# Designing a nanobody against a Liberibacter nuclease-family protein

The target, a PD-(D/E)XK nuclease family protein from Liberibacter, or possibly one domain of it: MFYKKHILVSGRIDQISISQKNIFIFEYKTHHHVPEEIECIPSSHIAQLSIYEKILKDSYPDKSLTCLLIYVSQPKIFIIPQDKLNKAFAEIETTIS

The starting binder, a 124-residue nanobody: QVQLVESGGSLVQPGGSLRLSCAASGRTDSLLATGWFRQAPGKEREFVAAIILKIGLKNYADSAKGRFTLSRDNTKNTVYLQMNSLKPDDTAVYYCAAIAPGGYVGNKNYYDYWGQGTQVTVSS

Computed backbone of the complex, before any changes:
């Protein structure tokens, strides 16, 4: 069973799919300049996902979270590794402390 | 630990069809995506298609679009690649692979687990 939820942040639309065991966070990008590799993804895109992932992980600690970044023009599908999300969130915490 | 086993590779005539299978065993709950790659003699292993396992989202290389179709059977932990309208240029060893930690689904370097490969030969 899937629950679908739309969260609007900074004028962009994100999608969340929630099941019994899994949460999927979808971030869609329509930009013409599609990253060649995961290391080329703008840090602001990863940071945005890290905030969502942290909020949902705190609310649903027993569910597995997967963040997808989808550039629709080609398309390219990126699964954002947990270590990149963790690093991005830690950098946000350092900036606001 | 995850093991991937491909099957279904064969000799077929141009215009023919084959279905490849990739059966996964072990700790398969950790897998995020399964992909198919192929390697012709003297060439680099290239992306063919991938599926995000729990949601069924698919991505195809240009060479596969319109001819190849991914599907899966969750009850058997098996992903299938249906290959139609086969051409001699499709001759290659086909590898099943899987992503656990993440990455770009079209880049072989993000795949953590690989099968042994199955030979597909398209010849008259």
């Amino acid at each position: 069973m899937f629950y679908k939820k739309h969260i609007l942040v900074s004028g962009r639309i994100d999608q969340i799919s929630i099941s019994q065991k899994n949460i999927f966070i979808f971030e869609y990008k329509t930009h013409h300049h599609v990253p060649e590799e995961i290391e080329c993804i703008p840090s602001s895109h990863i940071a945005q996902l890290s905030i969502y992932e942290k909020i949902l992980k705190d609310s649903y600690p027993d569910k597995s979270l997967t963040c997808l970044l989808i550039y629709v023009s080609q398309p390219k599908i990126f699964i954002i590794p947990q270590d990149k999300l963790n690093k991005a969130f830690a950098e946000i915490e350092t900036t606001i402390s | 630990q995850v093991q991937l086993v491909e099957s279904g590779g064969s000799l077929v005539q141009p215009g023919g069809s084959l279905r490849l299978s990739c059966a996964a065993s072990g700790r398969t709950d950790s897998l995020l995506a399964t992909g198919w790659f192929r390697q012709a003699p003297g060439k680099e292993r290239e992306f063919v298609a991938a599926i995000i396992l729990k949601i069924g989202l698919k991505n195809y290389a240009d060479s596969a679009k319109g001819r190849f179709t991914l599907s899966r059977d969750n009850t058997k932990n098996t992903v299938y690649l249906q290959m139609n309208s086969l051409k001699p240029d499709d001759t290659a060893v086909y590898y099943c692979a899987a992503i656990a930690p993440g990455g770009y689904v079209g880049n072989k370097n993000y795949y953590d687990y690989w099968g042994q490969g199955t030979q597909v030969t398209v010849s008259s």

Residues are numbered sequentially along each chain, not by an antibody scheme. The target site is mostly β-strand, with a hydrophobic face formed by F24, F26, L68, I70, I77 and I79, and acidic E36 and E37 in a nearby loop. The binder's CDR2 covers much of this face, while CDR3 runs along the target strand from K76 to I79.

Every complex here is a computer model, and every outcome is predicted from those models rather than measured. Each mutant is built from, and compared with, the best design so far, called the incumbent.

## 1. L57->D

This CDR2 swap gives a predicted loss. The binder's leucine rests against target I77, whereas aspartate only grazes target Y28 and I70. Binder I52 gains contact with target L68, but that apparently cannot offset placing a charge on a greasy surface.

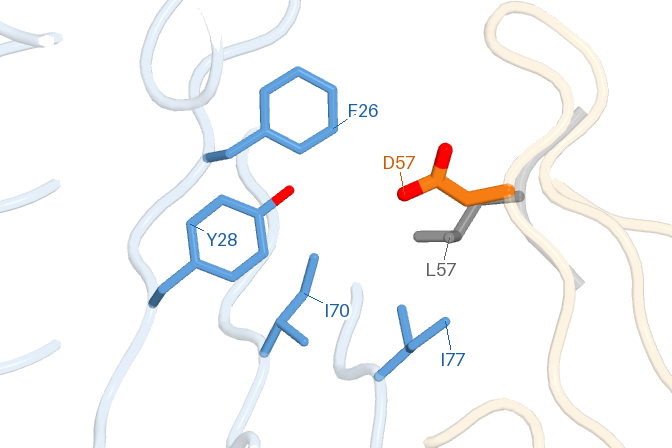
L57->D near target F26, Y28, I70 and I77, with the old side chain gray, the new one orange and target residues blue. Here and below, any dashes link polar atoms that lie close in one sampled model; only those that persist from model to model count as bonds in the text.

## 2. P101->K

Lysine at this CDR3 position brings a predicted gain and enters the incumbent. Proline brushes target P81 and Q82, and lysine brushes only P81, so the contacts do not explain the improvement.

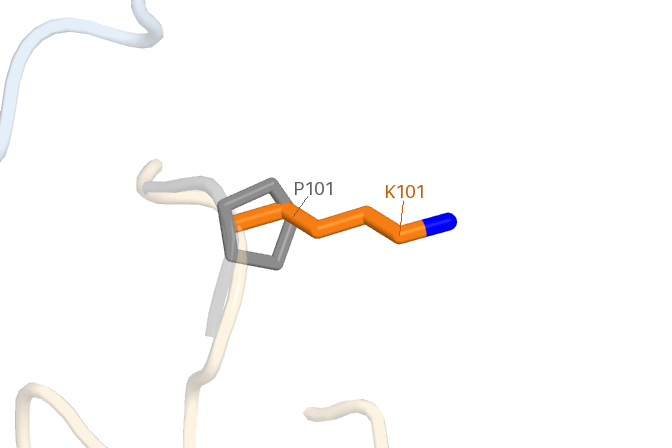
P101->K, with no target residue close enough to draw.

## 3. L57->F

A predicted loss follows this CDR2 swap. In the incumbent, leucine lies against target I70 and I77. Phenylalanine keeps I70 and reaches target F26 but gives up I77. Both replacements lose that contact, which suggests that leucine's shape matters as well as its hydrophobicity.

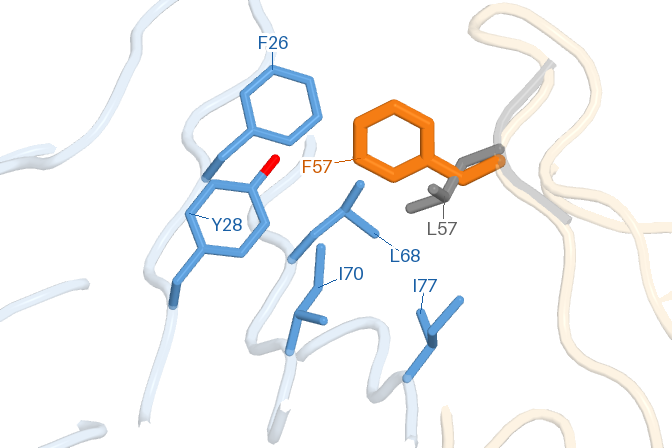
L57->F near target F26, Y28, L68, I70 and I77.

## 4. I55->F

This CDR2 swap leaves predicted binding about the same, and the incumbent stays. The ring keeps isoleucine's contacts with target F24 and F26 and adds S17, while binder K54 loses a hydrogen bond to target N22. The two changes may cancel.

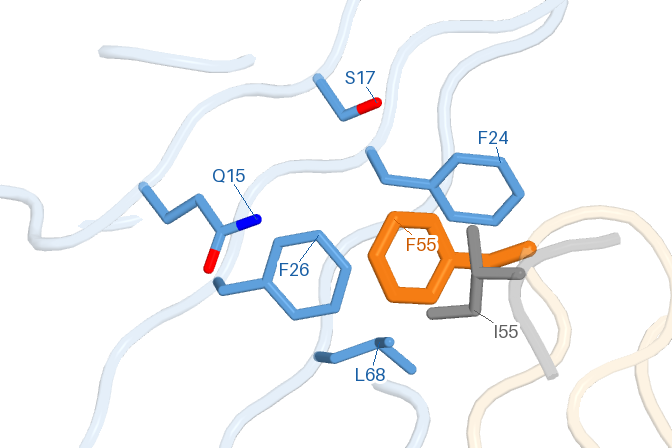
I55->F near target Q15, S17, F24, F26 and L68.

## 5. G103->L

The result of this CDR3 swap is a large predicted loss. Glycine forms a backbone-to-backbone hydrogen bond with target I79, but with leucine the binder cannot be placed reliably. A side chain may crowd the close approach that this bond requires.

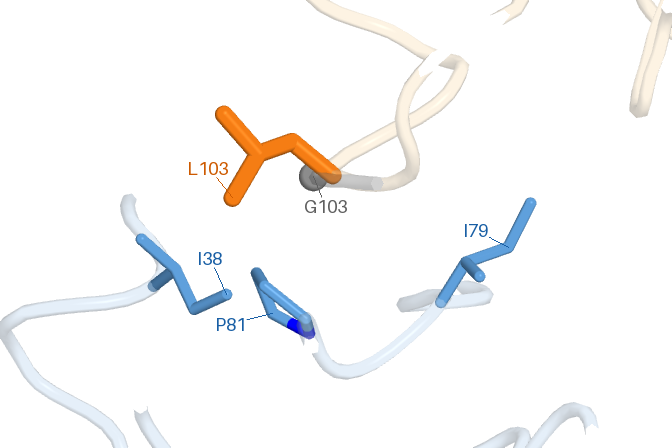
G103->L near target I38, I79 and P81.

## 6. V105->A

Shortening this CDR3 side chain causes a large predicted loss. Valine bonds backbone to backbone with target I77 and nestles against both I77 and I79. Alanine retains only a faint touch on I77, and binder N59 loses its contact there too. Valine's branches, which also favor strand geometry, probably hold the backbone pairing in place.

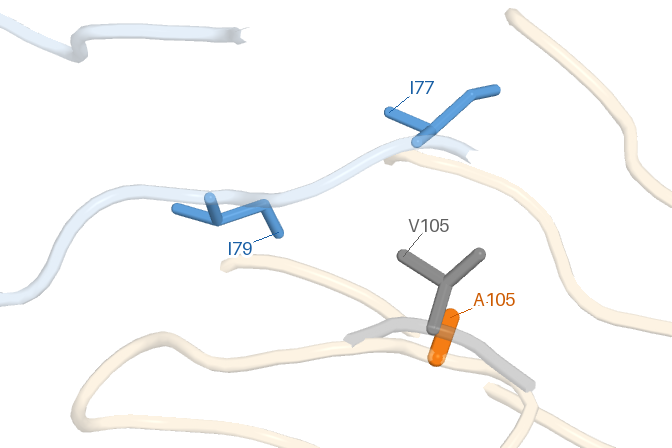
V105->A beside target I77 and I79.

## 7. I55->Y, V105->T and Y110->L

Together, these swaps in CDR2 and CDR3 make little predicted difference and are not kept. Binder Y55 still meets target F24 and F26, reaches S17 and hydrogen-bonds to Q15. Binder T105, shaped much like valine, preserves the backbone pairing and side-chain contacts and adds a hydrogen bond to the backbone of target I77.

Binder L110 merely skims target E37, giving up tyrosine's hydrogen bonds to E37 and E39 and its contact with I38. Elsewhere, binder I99 gains target I79, and binder K54 loses its bond to target N22. Opposing effects could be hidden in this tie.

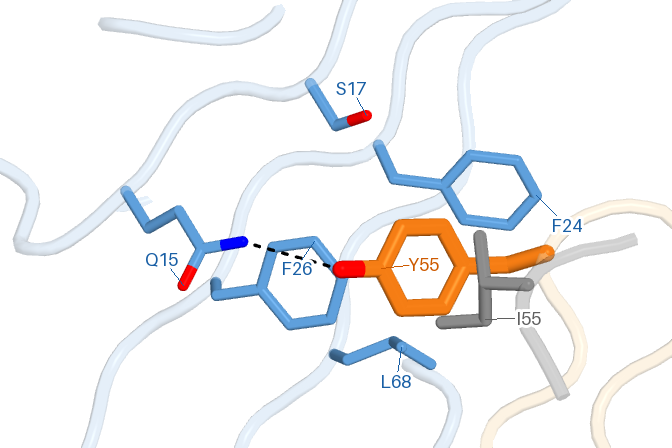
I55->Y near target Q15, S17, F24, F26 and L68.

## 8. Y110->L

Alone, this CDR3 swap is predicted to be roughly neutral, so the incumbent stands. Leucine keeps none of tyrosine's contacts with target E37, I38 and E39. Meanwhile, binder N59 gains a hydrogen bond to the backbone of target I77, and binder N107 settles against target E37. Tyrosine's contacts appear replaceable, perhaps because exposed polar groups bond just as readily with water.

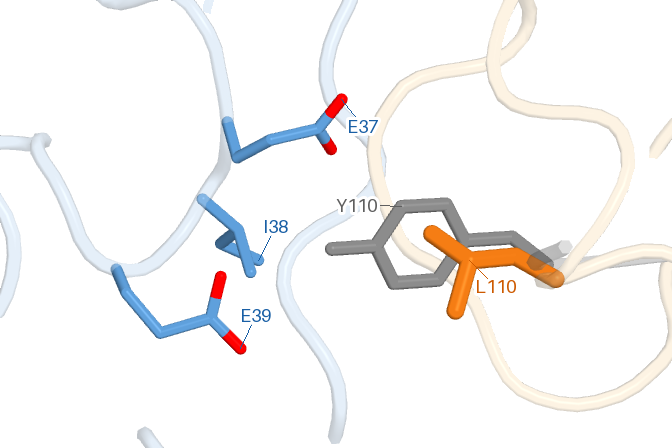
Y110->L near target E37, I38 and E39.

## 9. G103->V

Valine at this CDR3 position produces a large predicted loss. Where glycine pairs with the backbone of target I79, the mutant yields no trustworthy complex. Even a side chain smaller than leucine seems unsuitable here.

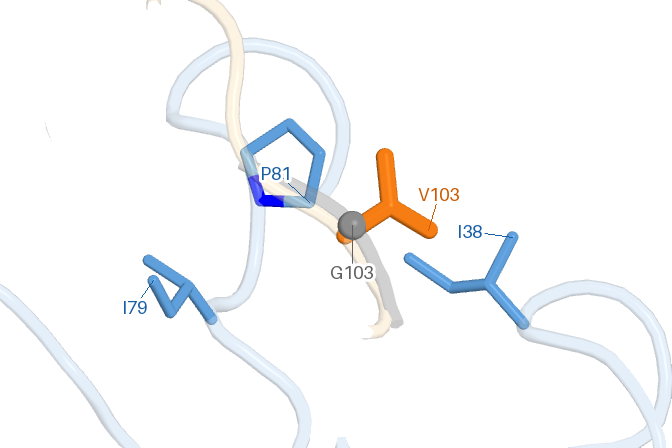
G103->V near target I38, I79 and P81.

## 10. I55->G, I99->L and N107->R

This combination of CDR2 and CDR3 swaps ends in a predicted loss. Binder G55 abandons target F24 and F26, and binder L99 makes only a glancing new contact with target I79. Binder R107 replaces asparagine's hydrogen bond to target E37 with a salt bridge and bonds to the backbone of E36, but it also approaches the target's positive K76.

Binder L57 gains target F26, while binder K54 loses its bond to target N22. Uncovering the aromatic patch and bringing like charges together are both plausible costs, though neither is isolated.

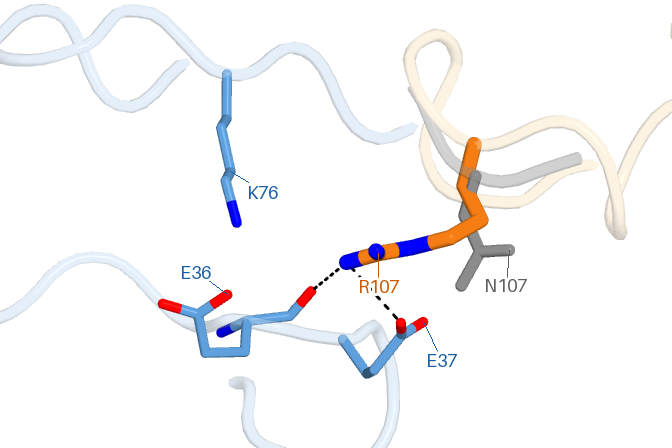
N107->R near target E36, E37 and K76.

## 11. I52->V, N59->K and G103->L

These swaps, two in CDR2 and one in CDR3, give a large predicted loss. In the incumbent, binder I52 contacts target I77 and I79, binder N59 contacts I77, and binder G103 pairs with I79. The mutant has no dependable placement. G103->L has this effect by itself, so the other two swaps cannot be judged.

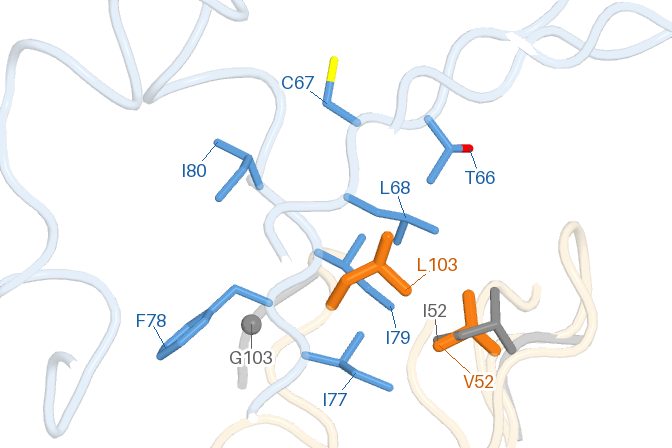
G103->L and I52->V laid onto the earlier design's pose, near target T66 to L68 and I77 to I80.

## 12. Y110->N

With asparagine at this CDR3 position comes a predicted gain, and the mutant becomes the incumbent. Tyrosine's contacts with target E37, I38 and E39 disappear, and asparagine makes no lasting ones. Instead, binder N59 bonds to the backbone of target I77, binder I99 meets target I79, and binder N107 leans on target E37.

The N59 and N107 contacts also arise with the neutral Y110->L, so they do not fully explain the gain. A small polar residue may suit a position left facing water better than leucine does.

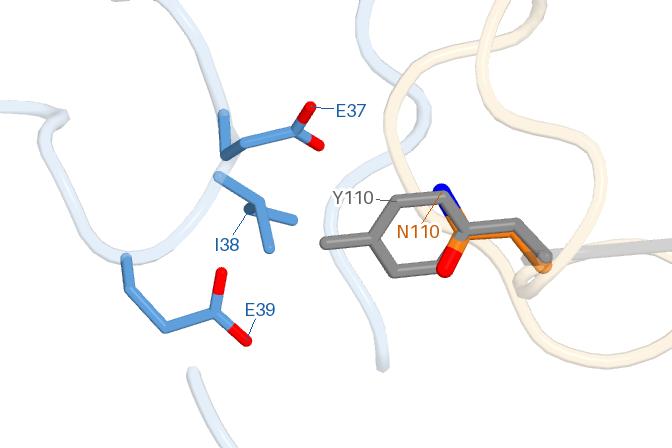
Y110->N near target E37, I38 and E39.

## 13. A33->G, L53->V and I55->V

Trimming these side chains in CDR1 and CDR2 yields a predicted gain, and all three swaps join the incumbent. Binder position 33 loses a slight touch on target I79, position 53 has no persistent contact before or after, and V55 still covers target F24 and F26. Smaller residues might let the loops settle better, but the contacts show no clear cause and no single swap can take the credit.

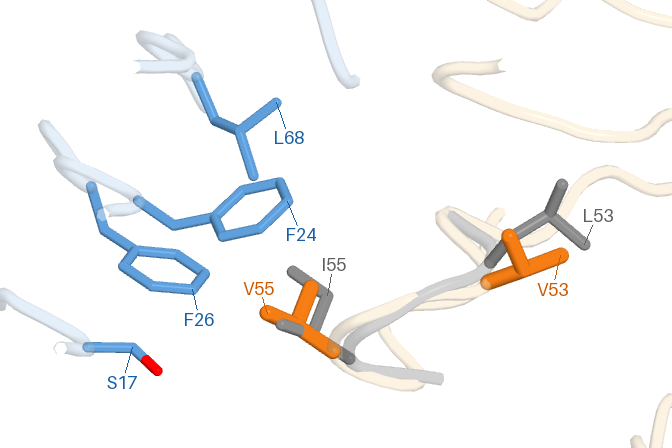
I55->V and L53->V, with target S17, F24, F26 and L68.

## 14. K101->F

Predicted binding hardly moves with this CDR3 swap, and lysine stays. Both side chains only brush target P81. Since such different residues perform alike, the earlier gain may owe more to removing proline's backbone constraint than to adding a charge.

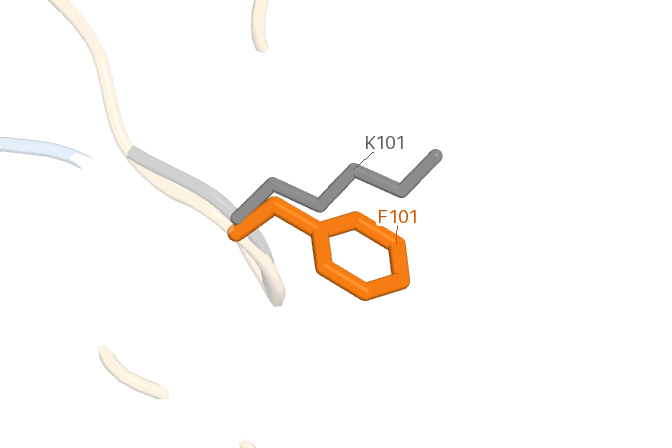
K101->F, with no target residue near enough to show.

## 15. G103->P

Proline in this part of CDR3 incurs a large predicted loss. The incumbent's backbone bond to target I79 gives way to a complex that cannot be modelled with confidence. Proline is rigid and lacks a backbone NH, but leucine and valine fare badly too. The shared explanation is probably a need for glycine's small size or backbone freedom.

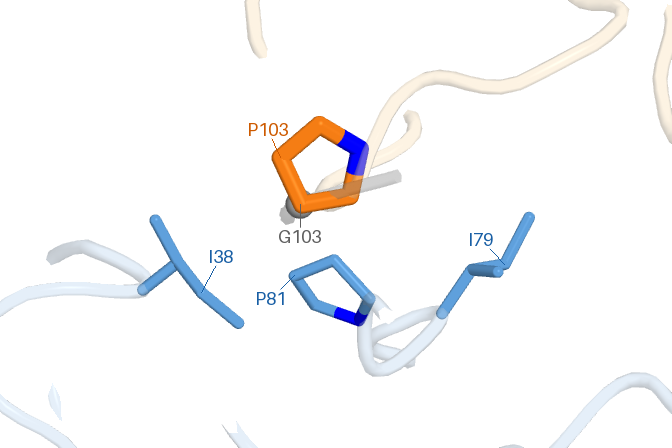
G103->P near target I38, I79 and P81.

## 16. Y104->I

This CDR3 swap leads to a predicted loss and is dropped. Isoleucine keeps tyrosine's contacts with target K76 and F78 and adds E37. However, binder I52 loses target I77, binder L57 loses target I70, and binder N59 loses a hydrogen bond to the backbone of target P75. The broad ring may set an orientation that keeps CDR2 seated.

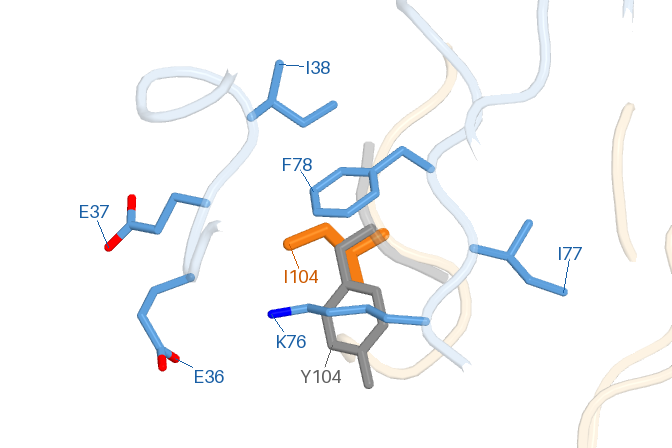
Y104->I near target E36 to I38 and K76 to F78.

## What this target wants

The best design carries A33->G, L53->V, I55->V, P101->K and Y110->N. It shows a large predicted gain over the start, and its interface is modelled with confidence.

Its sequence: QVQLVESGGSLVQPGGSLRLSCAASGRTDSLLGTGWFRQAPGKEREFVAAIIVKVGLKNYADSAKGRFTLSRDNTKNTVYLQMNSLKPDDTAVYYCAAIAKGGYVGNKNNYDYWGQGTQVTVSS

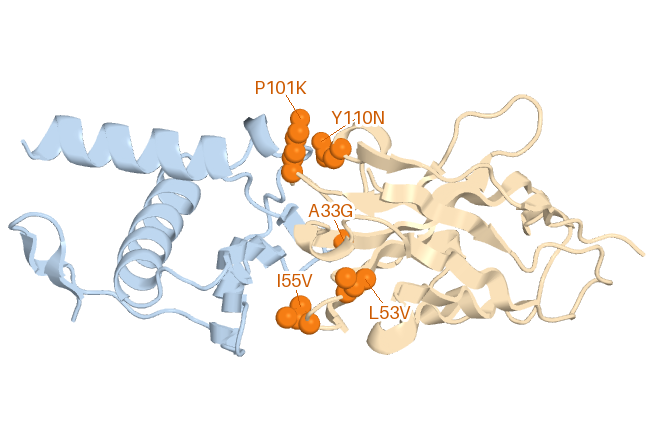
The final complex, with the target pale blue, the binder pale orange and side chains that differ from the start as orange spheres.

The predictions favor a CDR3 that pairs backbone to backbone with target I77 and I79. This calls for glycine at binder position 103, tyrosine over isoleucine at 104, and a β-branched residue at 105. Valine serves there, and threonine appears tolerated, though only tested in combination.

They also favor a fitted hydrophobic cover. Binder L57 spans target F26, I70 and I77, and V55 covers target F24 and F26, where larger rings bring no evident benefit. Binder L32, I52 and I99 gather around target I79. At the edges, binder K54, N59, framework K65 and N107 supply hydrogen bonds, although their individual worth is untested. Binder position 110 does best with small, polar asparagine, and 101 accepts lysine or phenylalanine.

The predictions argue most strongly against replacing binder G103 or shrinking V105 to alanine. They also disfavor aspartate or phenylalanine at binder position 57, and extra contacts at the rim that come at the expense of those around target I77.